# Side-chain replacements in a nanobody against FrzE

An aspartate, set on a helix beside an arginine, marks the site examined here on the gliding motility regulatory protein FrzE of Myxococcus xanthus. The site also takes in aliphatic side chains and a glycine-rich loop.

Target sequence: DISNEVREQLDRVESDLHMLRDDAFRFVRRNDDGINTLHGNLAKMADHVAEARLVPLSTVFDAFPRAVREMSRTQGKEVDLVIENADIGVDRSMLGDVRDALVHLLRNSVDHGVESPDTRQQLGKPLNGRIRIRVRVDGDMLHIEVEDDGRGIDPERLRQAAISKRLINAVQAAALSEREAIELIFRPGFSTRDQVSELSGRGVGMDVVKRKVETLGGSVGVSSRIGRGSTITLRLPQSL

Starting nanobody sequence: QVQLVESGGGLVQPGGSLRLSCAASGRTFSWHEMNWVRQPPGKGLEWVSGIAYTGSYTAYADSVEGRFTIIRDNDKKMVYLQMTSLKTEDTAVYYCAKDNSTHTRDTGSFSSEGQGTQVTVSS

The predicted pose of the binder on its target:
Amino acid sequence: DISNEVREQLDRVESDLHMLRDDAFRFVRRNDDGINTLHGNLAKMADHVAEARLVPLSTVFDAFPRAVREMSRTQGKEVDLVIENADIGVDRSMLGDVRDALVHLLRNSVDHGVESPDTRQQLGKPLNGRIRIRVRVDGDMLHIEVEDDGRGIDPERLRQAAISKRLINAVQAAALSEREAIELIFRPGFSTRDQVSELSGRGVGMDVVKRKVETLGGSVGVSSRIGRGSTITLRLPQSL
Amino acid sequence: QVQLVESGGGLVQPGGSLRLSCAASGRTFSWHEMNWVRQPPGKGLEWVSGIAYTGSYTAYADSVEGRFTIIRDNDKKMVYLQMTSLKTEDTAVYYCAKDNSTHTRDTGSFSSEGQGTQVTVSS
Repeated sequence: DISNEVREQLDRVESDLHMLRDDAFRFVRRNDDGINTLHGNLAKMADHVAEARLVPLSTVFDAFPRAVREMSRTQGKEVDLVIENADIGVDRSMLGDVRDALVHLLRNSVDHGVESPDTRQQLGKPLNGRIRIRVRVDGDMLHIEVEDDGRGIDPERLRQAAISKRLINAVQAAALSEREAIELIFRPGFSTRDQVSELSGRGVGMDVVKRKVETLGGSVGVSSRIGRGSTITLRLPQSL
Repeated sequence: QVQLVESGGGLVQPGGSLRLSCAASGRTFSWHEMNWVRQPPGKGLEWVSGIAYTGSYTAYADSVEGRFTIIRDNDKKMVYLQMTSLKTEDTAVYYCAKDNSTHTRDTGSFSSEGQGTQVTVSS
């Protein structure tokens, strides 16, 4: 009987196809599990290599108290330096960049931020100015804050200086928010001194520091309150 | 105090090259950004180039960018200015200076006993 034999053969073929399909799905699933495990192990290895490349920021920061003391004496100021969380690490390849950026910020705070002792006394501030460096990690990003308790950044003085330097006109200056005006310090050739001369045109300034930090994949921020001080924040990837 | 001595100037034809050297003394050399400034004949001082404390960044005046390279060696307490493609407009006395104000160049003297080094570019 042809009908029964054909049906029985089709049933056997169907059973064999189900088994083959189930075997194929198990094979694929085992390979997926193996690939995921391999990816996880490779990620762990990459993390270990990145951590081995990290060097504590204390290797850079340990010299800063002496540097600030000399800068302060040269300027006739009294400045205390406080450093927090210097044991946090950064990629060894970035140490020079971090050191140079931070020395630049420290010199800015001493030279232009912190007032003379006589001025601080008149303002009711402690005679010794204070600079604080704080380090933290937020995700993959290293945050280094350099804060001073100096005169702060006056956005109106920055608007006026930018007009006198012909970087912007009076209409453009009036349209800037306070935050936008403070960010003028990052403009190429901008000076933070009270007086301007031919020699005070261009030099290594905050714009060059910002560009270097951005080349490293980071950013630079500023916040300030007149009379209360300023904070510059460097954000850098901890590993390159 | 830091004392600065410039050398390496001379007479050179347009298109030529020179390397200026600045020898520094004093133990605080690495705490200063270092600069080259120049004084063309009959003109005031003009800033040429600057270099960060460990050399991680440099800056140049527009008139020299691409032609001049500033280099520092903190172990030897030296700053160099490699000049190429020299023009007659580059003729000046060149001075090495530390920047006591990190965002502006000082308008006063360079406070060192440096006499500068003369660069003359003429055919």

All structures and outcomes below are computed predictions, plausible but untested by experiment. Residues are numbered sequentially along each chain, not by an antibody scheme.

## T54N

The complex with the binder bearing T54N is likely looser than with the starting design. Neither binder can be placed reliably on the target, so no contact explains the difference. The start remains the running best.

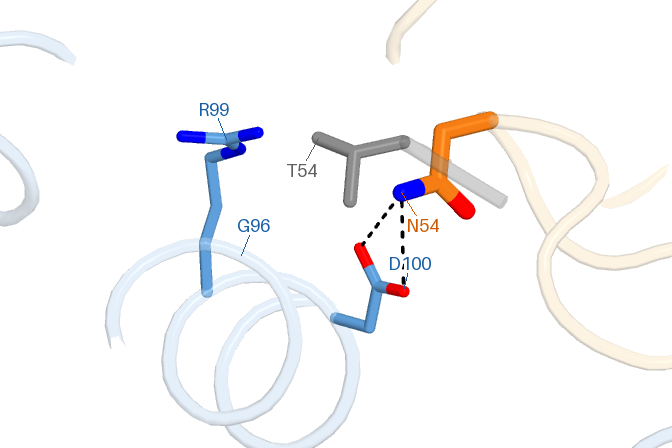
T54N near target G96, R99 and D100, with the old side chain gray, the new one orange and target residues blue. In every panel, a dashed line is a polar contact in that particular model; the description keeps to bonds found in a majority of the models.

## A59V and T104Y

With A59V and T104Y on the binder, predicted binding is up. A defined pose emerges, in which binder V59 rests on target G203, V204 and V208, and binder Y104 lies against target I153, I185 and I232. Both larger side chains cover nonpolar surface and may anchor the complex, although their contributions cannot be separated. This mutant becomes the running best.

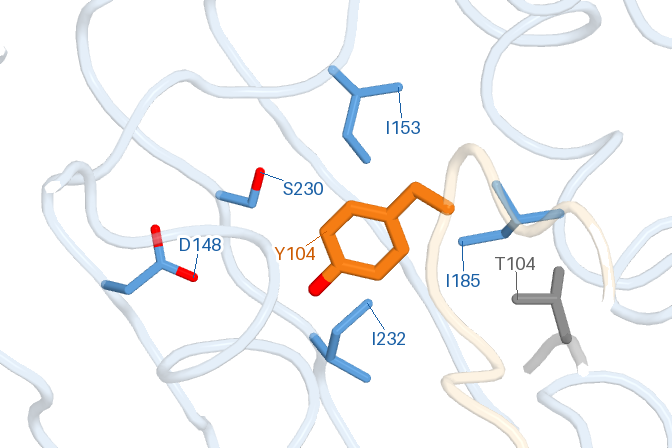
T104Y among target I153, I185 and I232, with the old binder laid onto the new pose.

## N100S

The N100S replacement is about neutral for predicted affinity. Binder N100 has no lasting partner, whereas serine hydrogen-bonds to the backbone of target R202 and touches G203. Elsewhere, binder W31 trades target V103 for R66 and E70. The new hydrogen bond may only repay the cost of displacing water, and N100 is retained.

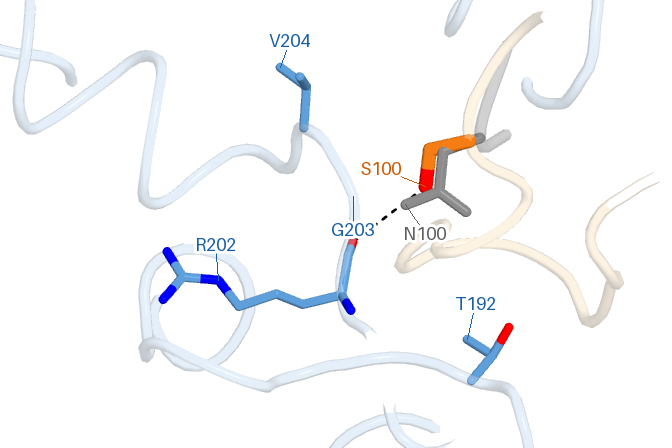
N100S beside target R202, G203 and V204.

## S101Y and T107H

Once S101Y and T107H are made, the modelled interaction stays about as strong as in the running best. Binder S101 only grazes target H112, while tyrosine both lies against it and hydrogen-bonds to it. Binder H107 also meets H112, giving up the threonine's hydrogen bond to target D194. The pose shifts, and gains and losses appear to cancel. Neither replacement is kept.

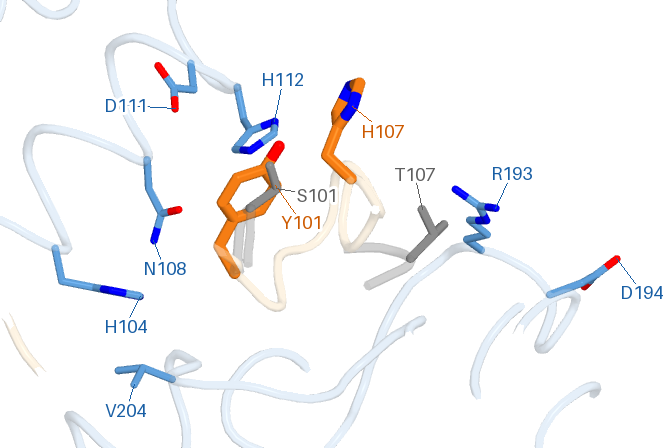
S101Y and T107H with target H112, R193 and D194.

## V59E and Y104T

For V59E with Y104T, predicted binding worsens sharply. Binder V59 and Y104 each cover a nonpolar patch in the running best, and without them no reliable pose remains. A carboxylate is probably ill suited to target V204 and V208, and threonine is probably too short to span the target's isoleucines. Either or both could be responsible, and the running best stands.

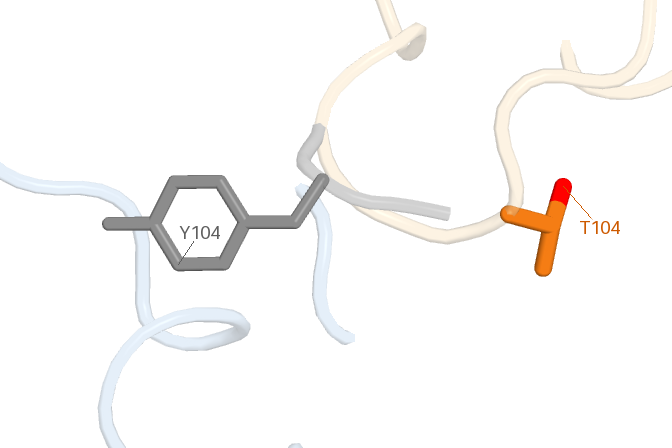
Y104T, with the old binder laid onto the new pose and no target residue near enough to draw.

## N100L and S111D

The complex bearing N100L and S111D is likely tighter than with the running best. Direct contacts explain little: binder L100 only brushes target L199, G201 and R202, and binder position 111 has no stable partner before or after. The benefit may be indirect, as binder E33 moves its hydrogen bond from target H104 to the V204 backbone, and binder Y53 bonds to H104 instead. Both replacements are carried forward.

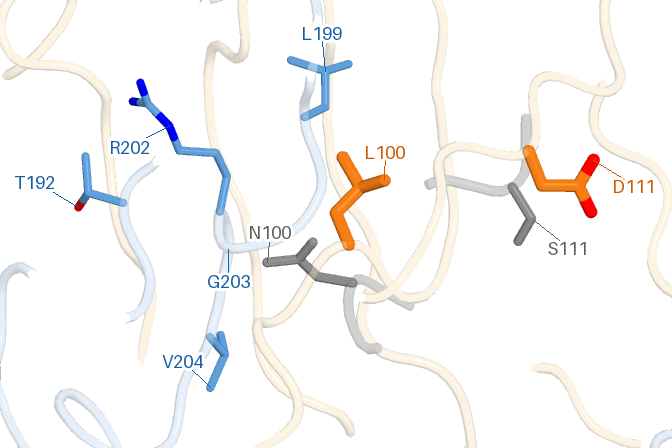
N100L and S111D, with target L199, R202 and G203.

## T54K and Y104V

T54K and Y104V on the binder probably bring predicted binding down. Binder K54 keeps a backbone hydrogen bond to target D100, but loses the one made by the threonine hydroxyl and puts a positive charge near target R99. Binder V104 touches target D111 in place of the tyrosine's partners N108, I153, I185 and M206. Repulsion and lost nonpolar contact could each contribute, and the mutant is set aside.

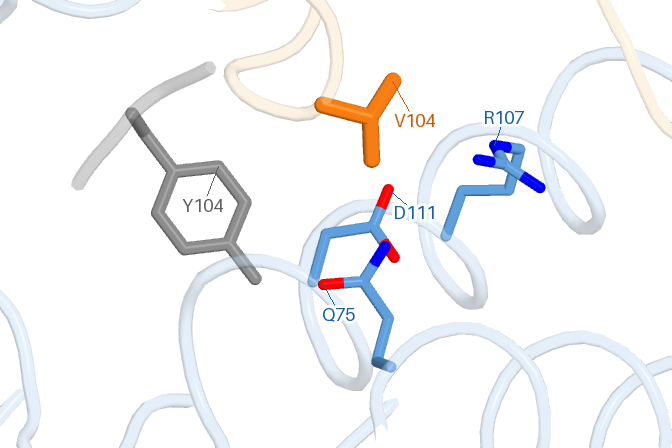
Y104V with target Q75, R107 and D111, the old binder laid onto the new pose.

## A52R and L100Q

The A52R and L100Q replacements greatly reduce predicted affinity. Binder A52 sits against target D100 and V204, and binder L100 skims the glycine-rich loop, but the mutant has no dependable pose. Arginine might seem a natural partner for the aspartate, yet there may be no room for it. A cost from the glutamine cannot be excluded, and neither is kept.

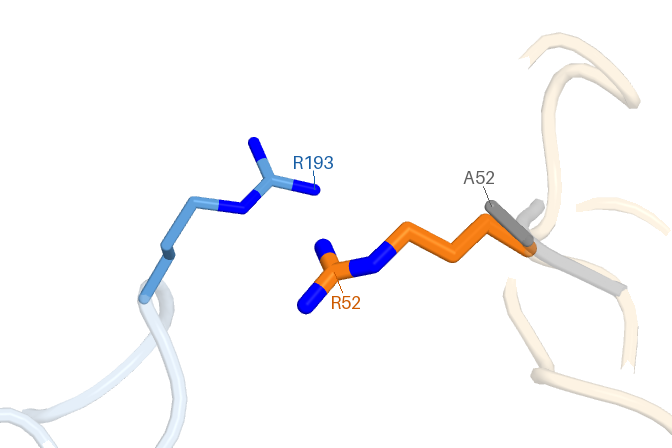
A52R with target R193, the old binder laid onto the new pose.

## V59H and D111S

Once V59H and D111S are made, the modelled interaction is severely undermined. Binder H59 hydrogen-bonds to the backbone of target R202 but gives up the valine's contacts with G203 and V208, and binder W47 also leaves G203. Binder position 111 lacks a stable contact either way, which suggests lost packing around position 59 as the cause without proving it. The running best is unchanged.

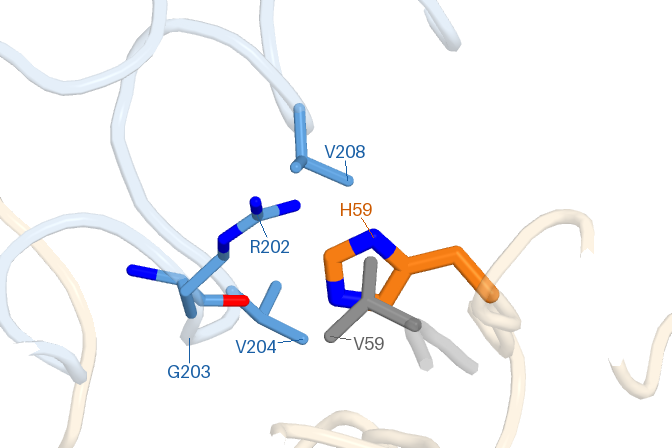
V59H beside target R202, G203, V204 and V208.

## R27Q

For R27Q, predicted binding holds. Binder R27 forms a salt bridge with target E70 but also lies near the positive charge of target R73, whereas glutamine scarcely reaches E70. Removing an attraction and a repulsion together may leave little net change. R27 stays.

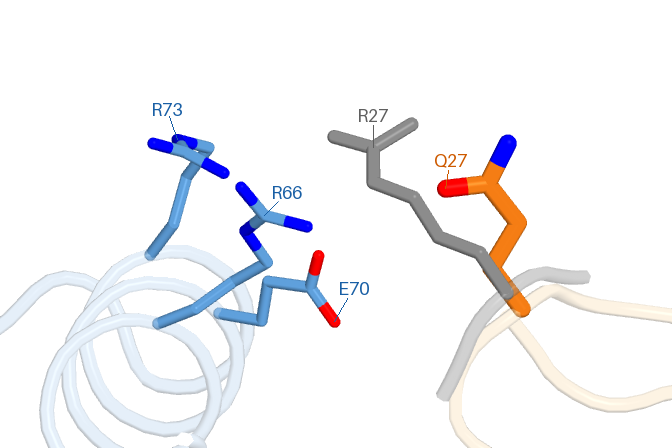
R27Q near target R66, E70 and R73.

## A52S and R105Y

The complex bearing A52S and R105Y is likely tighter than with the running best. Binder S52 keeps the alanine's contacts with target D100 and V204 and adds a hydrogen bond to D100, with little extra bulk.

Binder R105 touches target H112 and G113, bonds to the N108 backbone and forms a salt bridge with D148. Tyrosine stays against N108, H112 and G113, extends to target R151, G152 and I153, and hydrogen-bonds to D148 and S230. Its ring seems to fill more of the site while its hydroxyl still serves the aspartate. Either replacement could supply the gain, and both enter the running best.

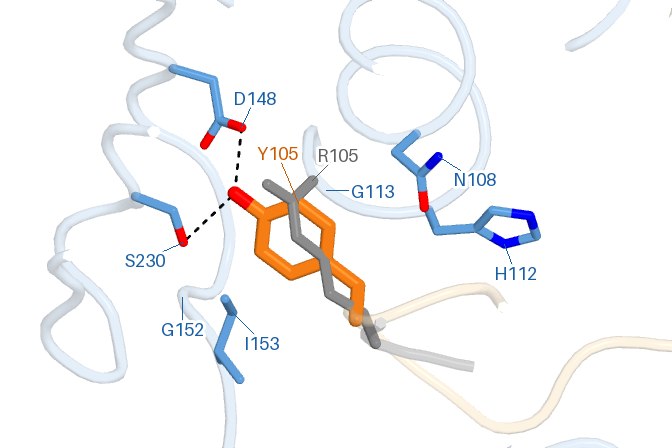
R105Y among target N108, H112, D148, I153 and S230.

## V59I and G108H

V59I and G108H on the binder leave predicted binding about flat. Binder G108 hardly meets target R193, while histidine hydrogen-bonds to target Q195 and the S191 backbone and rests on R202. However, the pose shifts, binder I59 only grazes the patch that valine covers, and binder S52 loses target V204. These changes apparently offset one another, and neither replacement is adopted.

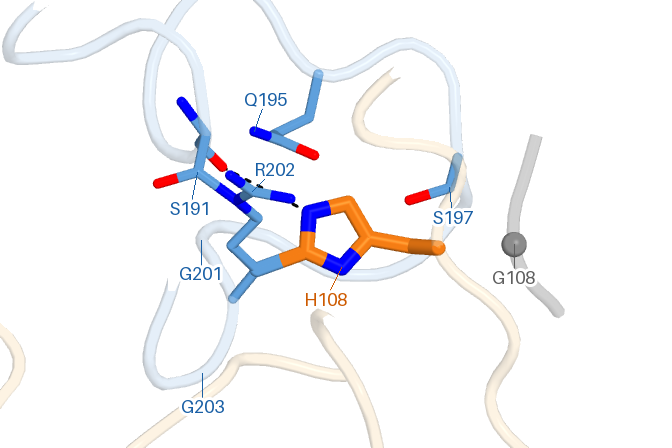
G108H near target S191, Q195 and R202, with the old binder laid onto the new pose.

## T102I and H103Y

The T102I and H103Y replacements are roughly neutral for predicted affinity. Binder position 102 loses its hydrogen bond to the backbone of target F190 and moves to H112. Binder position 103 leaves target H112 and T192 for L105, N108, I153, I185 and M206. Binder Y104 already covers most of that surface in the running best, which may be why nothing is gained. The running best stands.

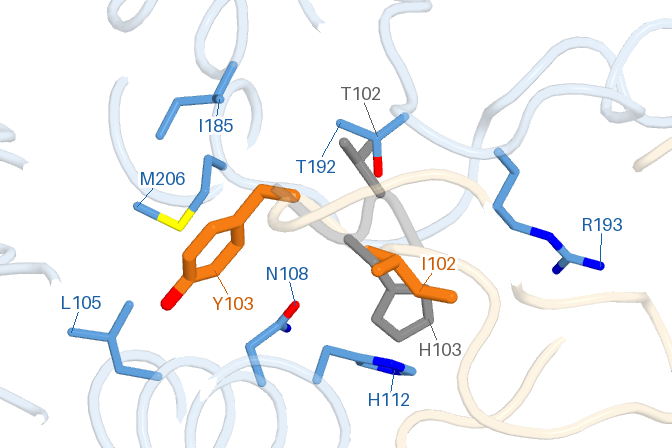
T102I and H103Y with target N108, H112, I185 and M206.

## Y57R and F110W

Once Y57R and F110W are made, the modelled interaction is greatly weakened. Binder Y57 bonds to the backbone of target D97 and spreads over D100, V204, V208, V209 and K212. Arginine exchanges this for a salt bridge with D100, close to the like charge of K212. Binder W110 keeps the phenylalanine's contact with target R193 and gains a backbone bond to Q195, but loses L199. The pose shifts, and binder E33, V37 and W47 lose contacts with the glycine-rich loop. The salt bridge seemingly cannot make up for so much lost packing, though neither replacement is tested alone. Both are dropped.

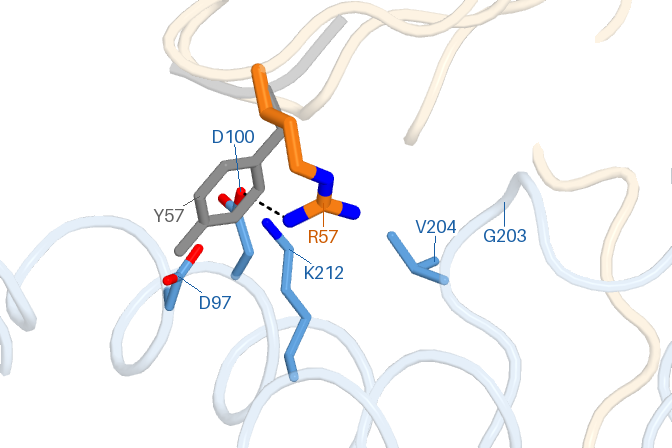
Y57R near target D97, D100, V204 and K212, with the old binder laid onto the new pose.

## The best design and what the target favors

The best design overall carries A52S, A59V, N100L, T104Y, R105Y and S111D. It is predicted to bind far better than the start, and its interface is modelled with moderate confidence.

Final sequence: QVQLVESGGGLVQPGGSLRLSCAASGRTFSWHEMNWVRQPPGKGLEWVSGISYTGSYTVYADSVEGRFTIIRDNDKKMVYLQMTSLKTEDTAVYYCAKDLSTHYYDTGSFDSEGQGTQVTVSS

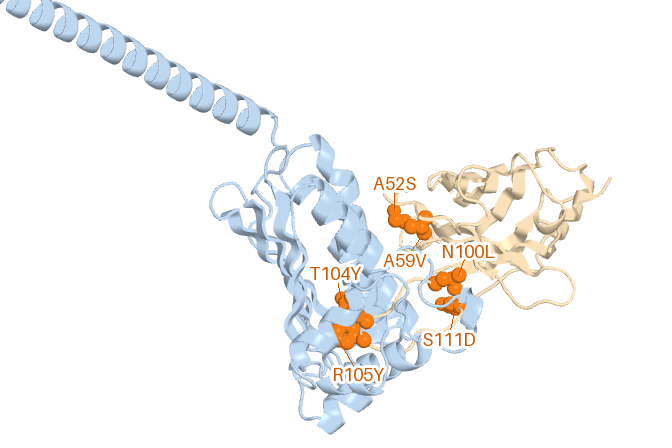
The final complex, with the target pale blue, the binder pale orange and side chains that differ from the start as orange spheres.

Because most replacements come in pairs, preferences at single positions are inferences. The predictions favor tyrosines at binder positions 104 and 105, the first covering target I153, I185 and I232 and the second reaching D148 and S230. Around target V204 and V208, they favor an aromatic ring at binder position 57 and a compact aliphatic side chain at 59. Target D100 appears best served by the small hydroxyl residues S52 and T54 of the binder, together with nearby backbone. Binder L100 and D111 are favored as a pair, for unclear reasons.

The predictions disfavor mutants that put long, positive side chains at binder positions 52, 54 or 57, despite the nearby aspartate, and those with a polar residue at 59 or a small one at 104. Extra hydrogen bonds bring little predicted benefit when they come at the cost of existing packing.